# Editing a nanobody against a bacterial single-stranded DNA-binding protein

The starting design is a nanobody (VHH) that rests all three CDRs and part of its framework against the strands and loops of a bacterial single-stranded DNA-binding protein.

Target sequence: MAIQTQQSFSGFVASDPQLSRTENGDARLYMKVGKEHYRQEQDGSFTQLETTFHHLVAFKAAAEQGHERLAKGDKVIADGYVREYSYQRDGQNVEGEEFVARRLGHD

Starting nanobody: QVQLAESGGGLVQAGGSLRLSCAASGRLDDFFSMGWFRQAPGKERDFVAGIILVLGRTYYADSVKGRFTITRDNYKNTLYLQMDSLKPEDTAVYYCKGTLLEGSPRVFANVWGQGTLVTVSS

Backbone model:
């Protein structure tokens, strides 16, 4: 069996984590996260670019532990995957994405 | 929708200073983050300076660090960029950008100003 890989996210917590329940009673964590970006220059140095912001969700044990342990401003690392979502706003389809964390913790 | 308007650009000698303003039509506290970008003739738009309003943290591109300072006035709902020790390579159109949550469900949306020209002569 080949080595299985997952997507990763590293950044910081940008909102107070919110805990809720799904229809099935599973814990659900939601928080906004920020990601710092850098560009490598030709001389090997780095320049900082605009920080981007994203939605992050987690479920079950990861959600409960994340809510207990994470706070706004904390460095965070997660593995999981990006999920696209869509909905209607003013008759137009609006698309976005969120990171679905299977595991997350302090970076 | 909230609008952003830049002002304060102009012609200045190298070594001089300017302060750019970005007036918001709504409250600054409604923005998640804001920042300044610039575009020189024939070049792509580059990040200059930003503020993560929900954390109160500022950050800067390396080329302007120590020379430029981002500040805000919540009473006037205005973001500022103080530009000191200006160099000819700082010549560009400067744009203000804000990121806010809007809609239901909420999504991150970007708002851009129309730009203000800064020319730094040698």
């Amino acid at each position: 069996m080949a080595i299985q890989t997952q997507q990763s996210f590293s950044g910081f917590v940008a909102s107070d984590p919110q805990l809720s329940r799904t229809e099935n009673g599973d814990a659900r964590l939601y928080m906004k996260v920020g990601k710092e970006h850098y560009r490598q220059e030709q001389d090997g140095s780095f320049t900082q670019l605009e920080t981007t912001f994203h939605h992050l969700v987690a479920f079950k044990a990861a959600a409960e532990q994340g809510h207990e342990r994470l706070a706004k401003g904390d460095k965070v690392i997660a593995d999981g995957y990006v999920r696209e979502y869509s909905y209607q706003r003013d008759g137009q389809n609006v698309e976005g994405e969120e990171f679905v964390a299977r595991r997350l913790g302090h970076d | 929708q909230v609008q952003l308007a830049e002002s304060g650009g102009g012609l200045v000698q190298a070594g001089g200073s300017l302060r750019l303003s970005c007036a918001a039509s709504g409250r600054l506290d409604d923005f998640f983050s804001m920042g300044w970008f610039r575009q020189a003739p024939g070049k792509e738009r580059d990040f200059v300076a930003g503020i993560i309003l929900v954390l109160g943290r500022t950050y800067y591109a390396d080329s302007v660090k120590g020379r430029f300072t981002i500040t805000r006035d919540n009473y006037k709902n205005t973001l500022y960029l103080q530009m000191d020790s200006l160099k000819p390579e700082d010549t560009a159109v400067y744009y203000c950008k804000g990121t806010l949550l809007e809609g239901s469900p909420r999504v991150f949306a970007n708002v851009w100003g129309q730009g203000t020209l800064v020319t730094v002569s040698s």

Structures and outcomes alike are computed, not measured: each edit's effect is inferred from how a model rates the predicted interface. Numbering runs sequentially along each chain, without an antibody scheme.

The nanobody's CDR1 and CDR2 gather around the target's F12, K32 and F53, while CDR3 reaches across to H55 and Y87. The target's stretch from T47 to T51 lies against CDR2 and the framework, and its E50 forms a salt bridge with the nanobody's K97.

## Around the target's F53 and K32

The first design tries I52→K in CDR2. Honestly, the mutant looks like a big step backward in predicted binding from the starting design. The isoleucine sits against the target's F12 and F53, and with lysine the model cannot settle on a reliable pose. Those two rings offer a greasy surface, so the likely trouble is trading a compact hydrocarbon for a long side chain whose charge needs water or a partner. I52 stays.

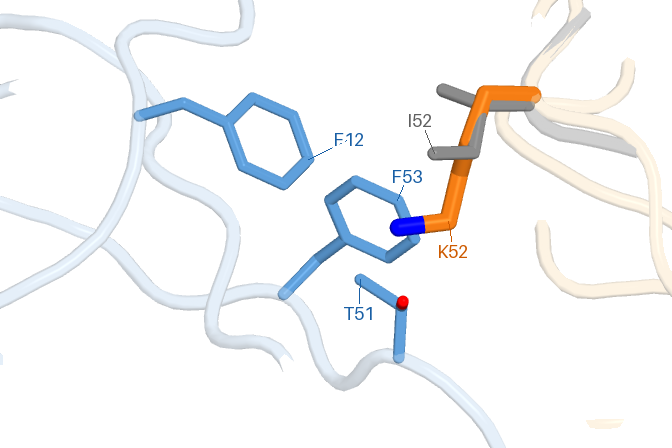
I52→K laid onto the earlier design's pose near the target's F12, T51 and F53, with the old side chain gray, the new one orange and target residues blue. Throughout, dashed lines are the polar contacts of just the one model drawn; a bond that most other predictions lack is treated as absent in the text.

L101→I, in CDR3, makes predicted binding about the same as the starting design's. The leucine touches the target's K32, whereas the isoleucine, which branches closer to the backbone, finds no consistent contact. Meanwhile, the nanobody's R106 gains backbone hydrogen bonds to the target's H55 and Y85, which may offset the loss. The edit is not kept.

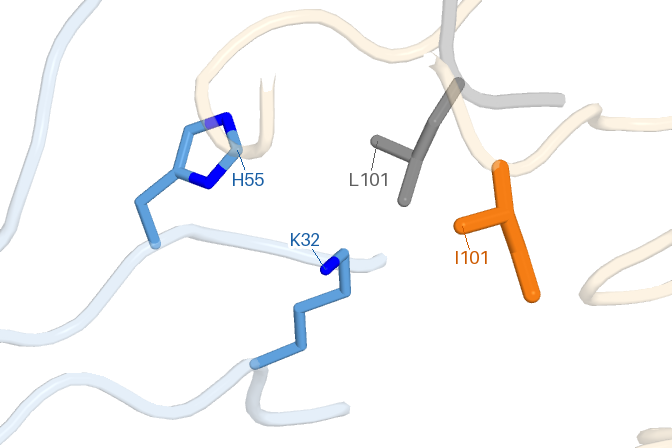
L101→I, shown with the target's K32 and H55.

The predicted effect of S33→A, in CDR1, is favorable compared with the starting design. Both side chains lie against the target's F53, and the nanobody's R106 picks up a backbone hydrogen bond to the target's H55. Alanine is essentially serine without the hydroxyl, so I would infer that a small nonpolar group suits the phenyl ring better than a polar one with no hydrogen bond to the target. This becomes the best design so far, and A33 carries forward.

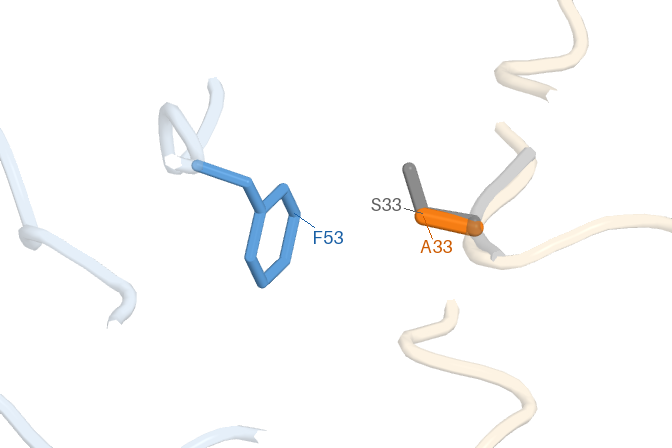
S33→A beside the target's F53.

## CDR2 and the target's Q48–T51 stretch

Looking at Y59→A, the predicted binding verdict is strongly unfavorable against the best design so far. The CDR2 tyrosine lies along the target's Q48, E50 and T51 and hydrogen-bonds to the backbone of T51. Alanine reaches only Q48.

Other contacts go too: the nanobody's F32 leaves the target's A14, its I52 leaves F53, and its D46 loses a salt bridge to R39. A new salt bridge from the nanobody's R57 to the target's E36 does not make up for this. The spread of losses suggests that the tyrosine helps seat the whole binder, and it stays.

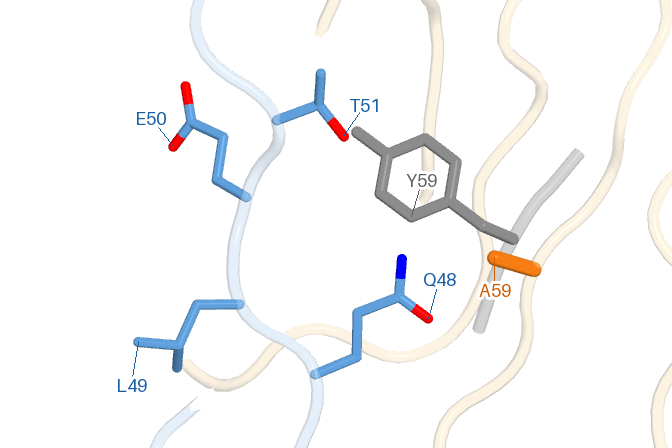
Y59→A alongside the target's Q48, L49, E50 and T51.

By the model's reckoning, the Y59→T variant is a much weaker binder than the best design so far. Threonine has a hydroxyl, but on a far shorter side chain, and it touches only the target's Q48. The bond to the target's T51 is gone, and the framework's D62 loses its contact and backbone hydrogen bond with the target's T47. The nanobody's R57 again pairs with the target's E36. A hydroxyl seems of little use without the reach to deliver it, and the edit is dropped.

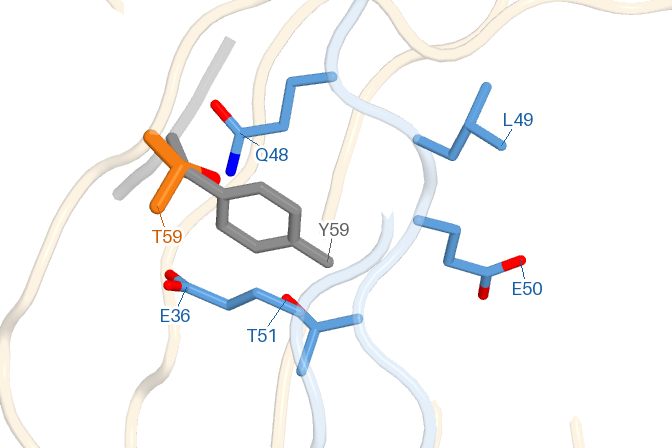
Y59→T with the target's E36 and the stretch from Q48 to T51.

Next is Y59→G, and honestly, this mutant looks like a major step backward in the prediction. With no side chain, the position only grazes the target's Q48, and the nanobody's I52 comes away from the target's F53. Glycine also loosens the backbone, though the missing tyrosine contacts are probably explanation enough. The bridge from the nanobody's R57 to the target's E36 has now appeared in three poorly rated designs, so a new salt bridge is not good news in itself. Y59 stays.

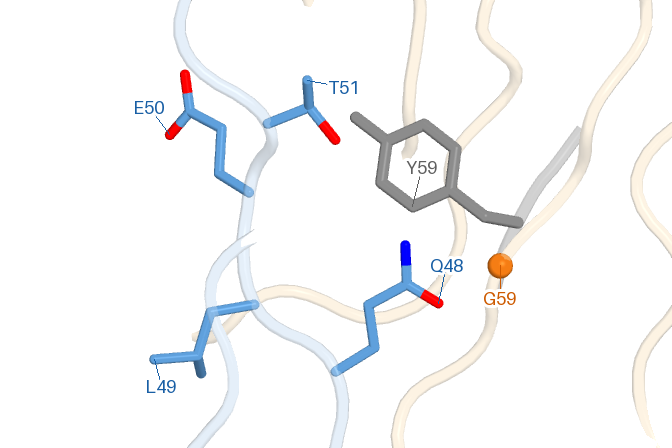
Y59→G next to the target's Q48, L49, E50 and T51.

## The CDR3 loop and position 59

V107→N makes modelled binding essentially no different from the best design so far. By this point the CDR3 valine only brushes the target's H55 and Y85. Asparagine adds Y87, V94 and E95 to those neighbors, but all the contacts are faint. Elsewhere, the nanobody's I52 gains the target's T51, while its D46 loses the salt bridge to R39. Position 107 appears too loosely engaged for a polar swap to matter, and valine is retained.

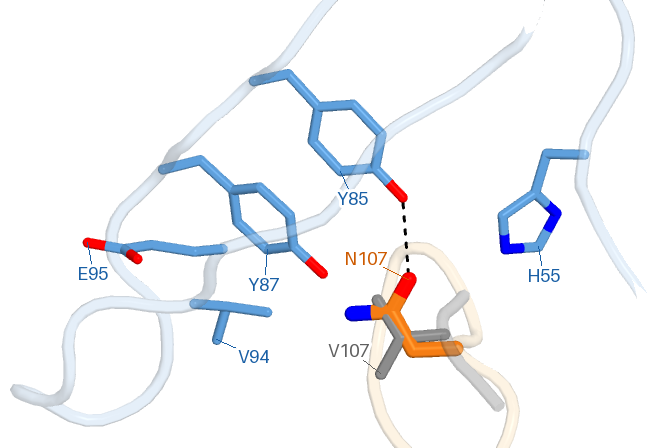
V107→N among the target's H55, Y85, Y87, V94 and E95.

The computed effect of P105→G on binding is neutral. The CDR3 proline rests against the target's Y85 and Y87, while glycine only skims Y30 and H55. The nanobody's neighboring R106 now meets the target's Y87 and forms a salt bridge with E98, although it also comes near the positively charged R28. A more flexible loop may simply be trading one set of contacts for another. P105 stays.

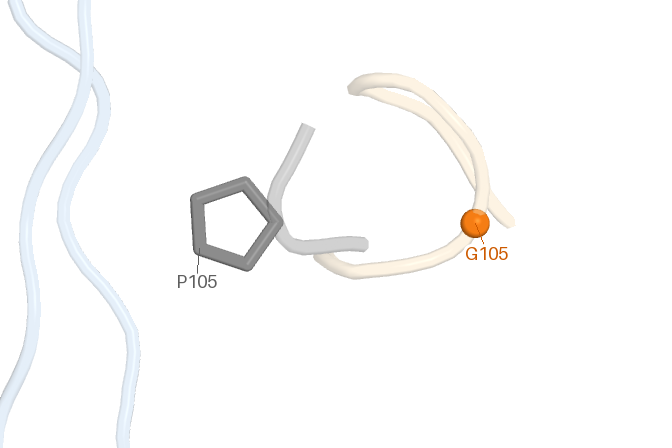
P105→G with the old binder laid onto the new pose, where no target residue is close enough to be drawn.

Looking at Y59→K, back in CDR2, the modelled verdict on binding is heavily unfavorable. Lysine is long enough to touch the target's Q48 and form its own salt bridge with E36, but it gives up the tyrosine's contacts with E50 and T51. The nanobody's D62 also lets go of the target's T47, and its F32 leaves A14. Length and a complementary charge apparently cannot replace a flat ring with a hydrogen-bonding tip. The edit is discarded.

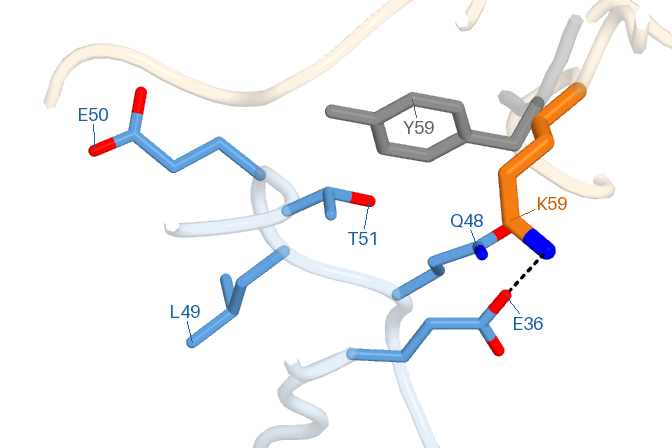
Y59→K with the target's E36, Q48, L49, E50 and T51.

## CDR1 and CDR3 at the target's K32

By the model's reckoning, the F32→D variant is a stronger binder than the best design so far. The CDR1 phenylalanine covers the target's A14, K32 and F53. Aspartate keeps only K32, but forms a salt bridge with it.

The surroundings shift as well. The nanobody's L101 gains a backbone hydrogen bond to the target's K32 and a contact with F53, and its V54 reaches K72. In exchange, the nanobody's F108 leaves K32 and F53, and its R106 loses the hydrogen bond to H55. My reading is that a small acid both satisfies the lysine's charge and leaves room for L101 to settle in. This is the new best design so far, carrying D32 and A33.

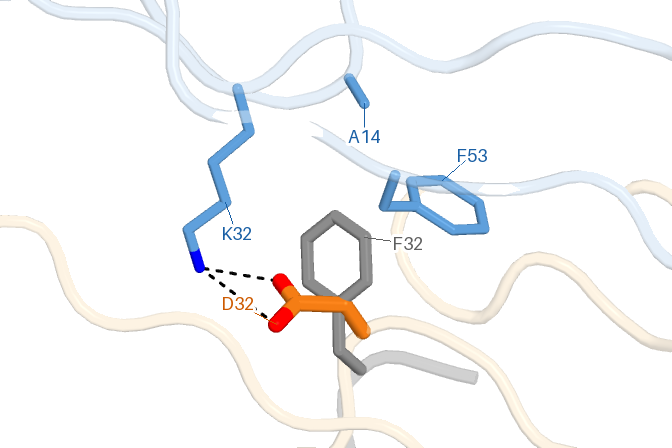
F32→D beside the target's A14, K32 and F53.

Then comes L101→E. Honestly, this mutant looks like a wash in predicted binding. The leucine now lies against the target's K32, F53, H54 and H55. Glutamate instead forms a salt bridge with K32 and hydrogen bonds with Y30 and H55.

The nanobody's F108 returns to the target's K32 and F53, and its P105 gains a backbone hydrogen bond to Y87. Its R106 moves off H55 and Y85 and away from the like-charged R28. This patch has both rings and polar groups, which may be why polar bonds can stand in for nonpolar contact. With no net gain, L101 stays.

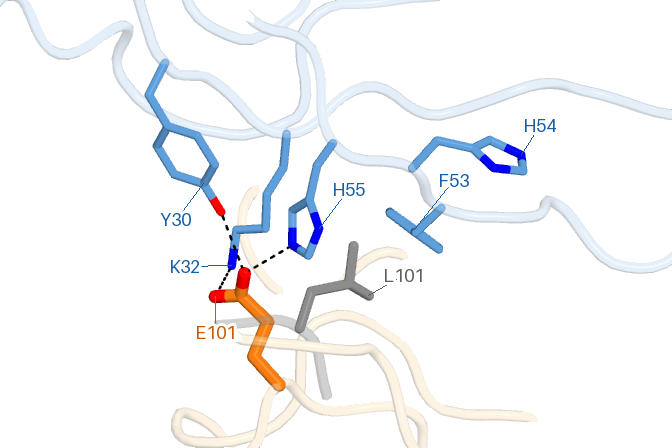
L101→E among the target's Y30, K32, F53, H54 and H55.

L101→F makes predicted binding much weaker than in the best design so far. Phenylalanine still touches the target's K32 and H55, but loses F53, H54 and the backbone hydrogen bond to K32. A new contact between the nanobody's I52 and the target's T51 does not rescue it. Since glutamate is tolerated here, the issue is probably shape: a broad, rigid ring may not fit where a slimmer side chain can. The edit is dropped.

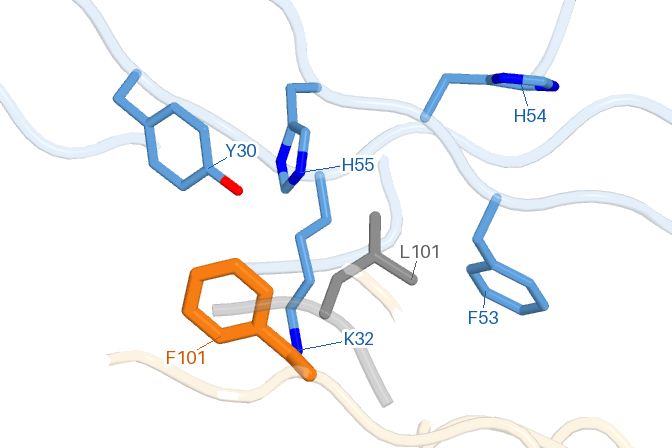
L101→F with the target's Y30, K32, F53, H54 and H55.

## The CDR2 face

The predicted effect of I52→Y on binding is severely detrimental. That is surprising, because tyrosine keeps the isoleucine's contacts with the target's F12 and F53, adds T51, and hydrogen-bonds to E36 and T51. The only loss is the backbone hydrogen bond from the nanobody's R106 to the target's Y87. The contacts don't really explain the size of the drop. Lysine and tyrosine are both longer and more polar than isoleucine, so the site may prefer something compact and nonpolar. I52 stays.

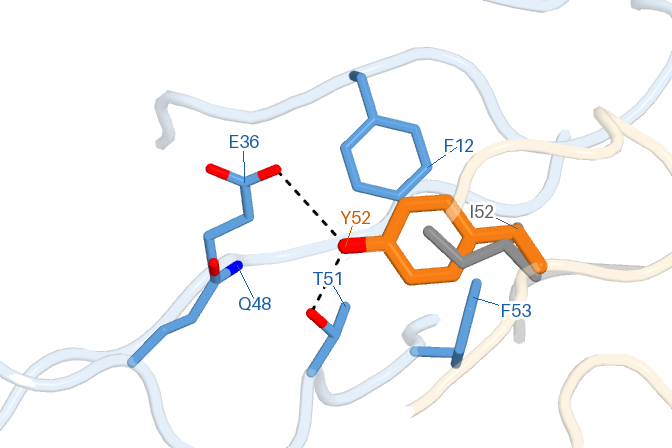
I52→Y among the target's F12, E36, Q48, T51 and F53.

Looking at Y59→F, the computed binding verdict is sharply unfavorable against the best design so far. Only the hydroxyl is removed, yet the hydrogen bond to the target's T51 backbone disappears and the ring keeps just Q48. The framework's F47 loses the target's L49 and E50, and its D62 loses the hydrogen bond to T47, although the nanobody's D32 gains a contact with F53.

This is the cleanest test of the hydroxyl, and it suggests that the bond to T51 holds this whole stretch of the target against the nanobody. Tyrosine is retained.

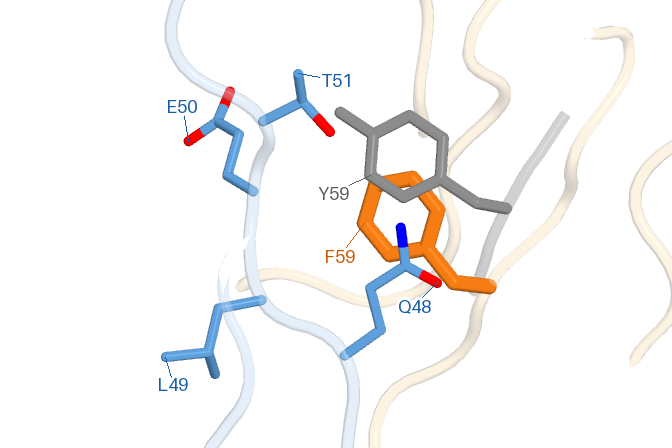
Y59→F alongside the target's Q48, L49, E50 and T51.

## CDR3 along the target's strands

By the model's reckoning, the R106→W variant is a weaker binder than the best design so far. The arginine lies against the target's H55, Y85 and E98, with a salt bridge to E98 and a backbone hydrogen bond to Y87. Tryptophan makes no lasting contact with the target. New contacts from the nanobody's D32 to the target's F53, and from its I52 to T51, fail to compensate. The flexible, charged arginine seems worth having even with the target's R28 nearby, so it stays.

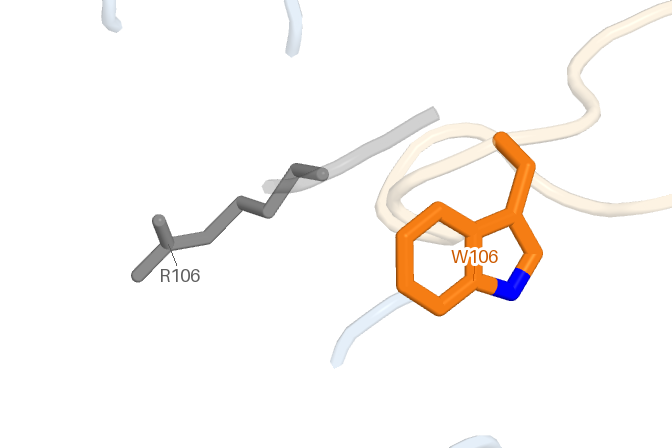
R106→W with the old binder laid onto the new pose, where no target residue is near enough to be drawn.

Now take P105→L. Honestly, the mutant looks like a wash in the model. Proline here touches the target's Y87 and R89, and leucine keeps R89 while making a backbone hydrogen bond to Y87. The nanobody's R106 switches its own backbone bond from Y87 to Y85 and loses contact with H55. As with glycine, the loop appears to find an equivalent arrangement, and the edit is not kept.

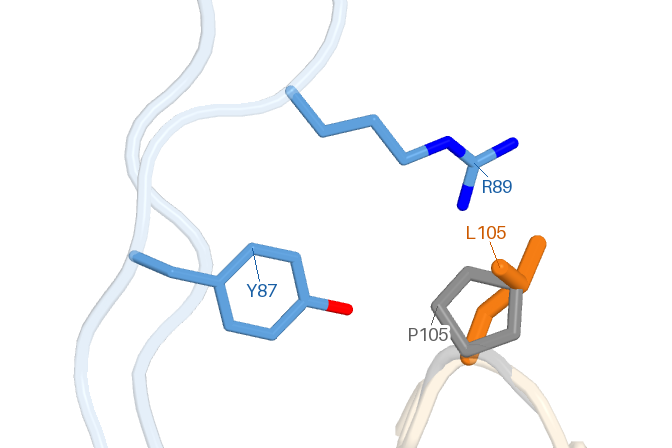
P105→L next to the target's Y87 and R89.

L101→M makes expected binding no different from the best design so far. Methionine reproduces the leucine's contacts with the target's K32, F53, H54 and H55, along with the backbone hydrogen bond to K32. That fits a flexible, nonpolar side chain of similar size adapting to the same space. L101 stays.

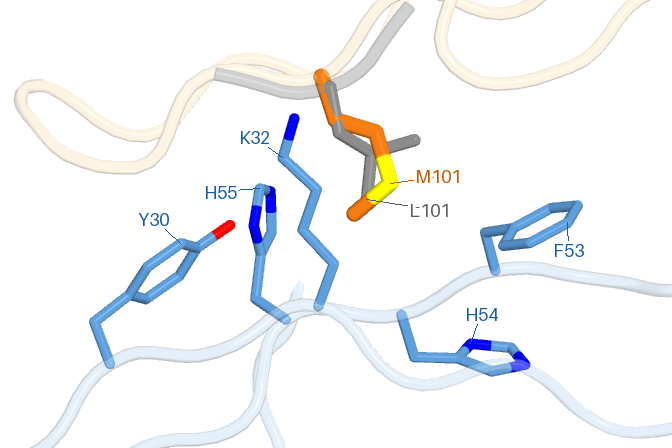
L101→M among the target's Y30, K32, F53, H54 and H55.

## The whole complex

The best design overall carries S33→A and F32→D, both in CDR1. Its predicted binding is far better than the starting design's, and the model is confident in the interface.

Final nanobody: QVQLAESGGGLVQAGGSLRLSCAASGRLDDFDAMGWFRQAPGKERDFVAGIILVLGRTYYADSVKGRFTITRDNYKNTLYLQMDSLKPEDTAVYYCKGTLLEGSPRVFANVWGQGTLVTVSS

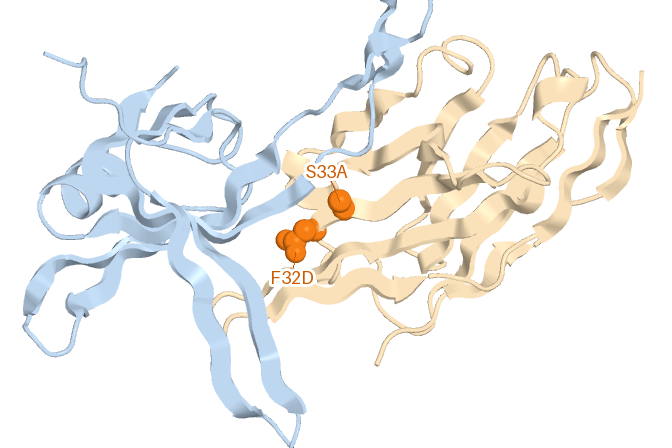
The whole final complex, with the target pale blue, the binder pale orange and the side chains that differ from the start shown as orange spheres.

## What this target wants

The predictions favor a tyrosine at nanobody position 59, with its ring along the target's Q48–T51 stretch and its hydroxyl bonded to the T51 backbone. The framework's F47 and D62 meet the same region, and CDR3's K97 pairs with the target's E50, though none of those three was edited.

Around the target's F12 and F53, the model prefers compact nonpolar side chains: isoleucine at nanobody position 52 and alanine at 33. It also favors complementary charges, with aspartate at 32 facing the target's K32 and arginine at 106 facing its E98. Nanobody position 101 accepts leucine, methionine or glutamate, and accepted isoleucine before the CDR1 edits. Positions 105 and 107 tolerate the swaps tried.

The predictions argue against every tested replacement of the nanobody's Y59, against lysine or tyrosine at 52, and against bulky rings at 101 and 106. Extra polar bonds are no guarantee either, since every design that gains one to the target's E36 is predicted to bind much more weakly.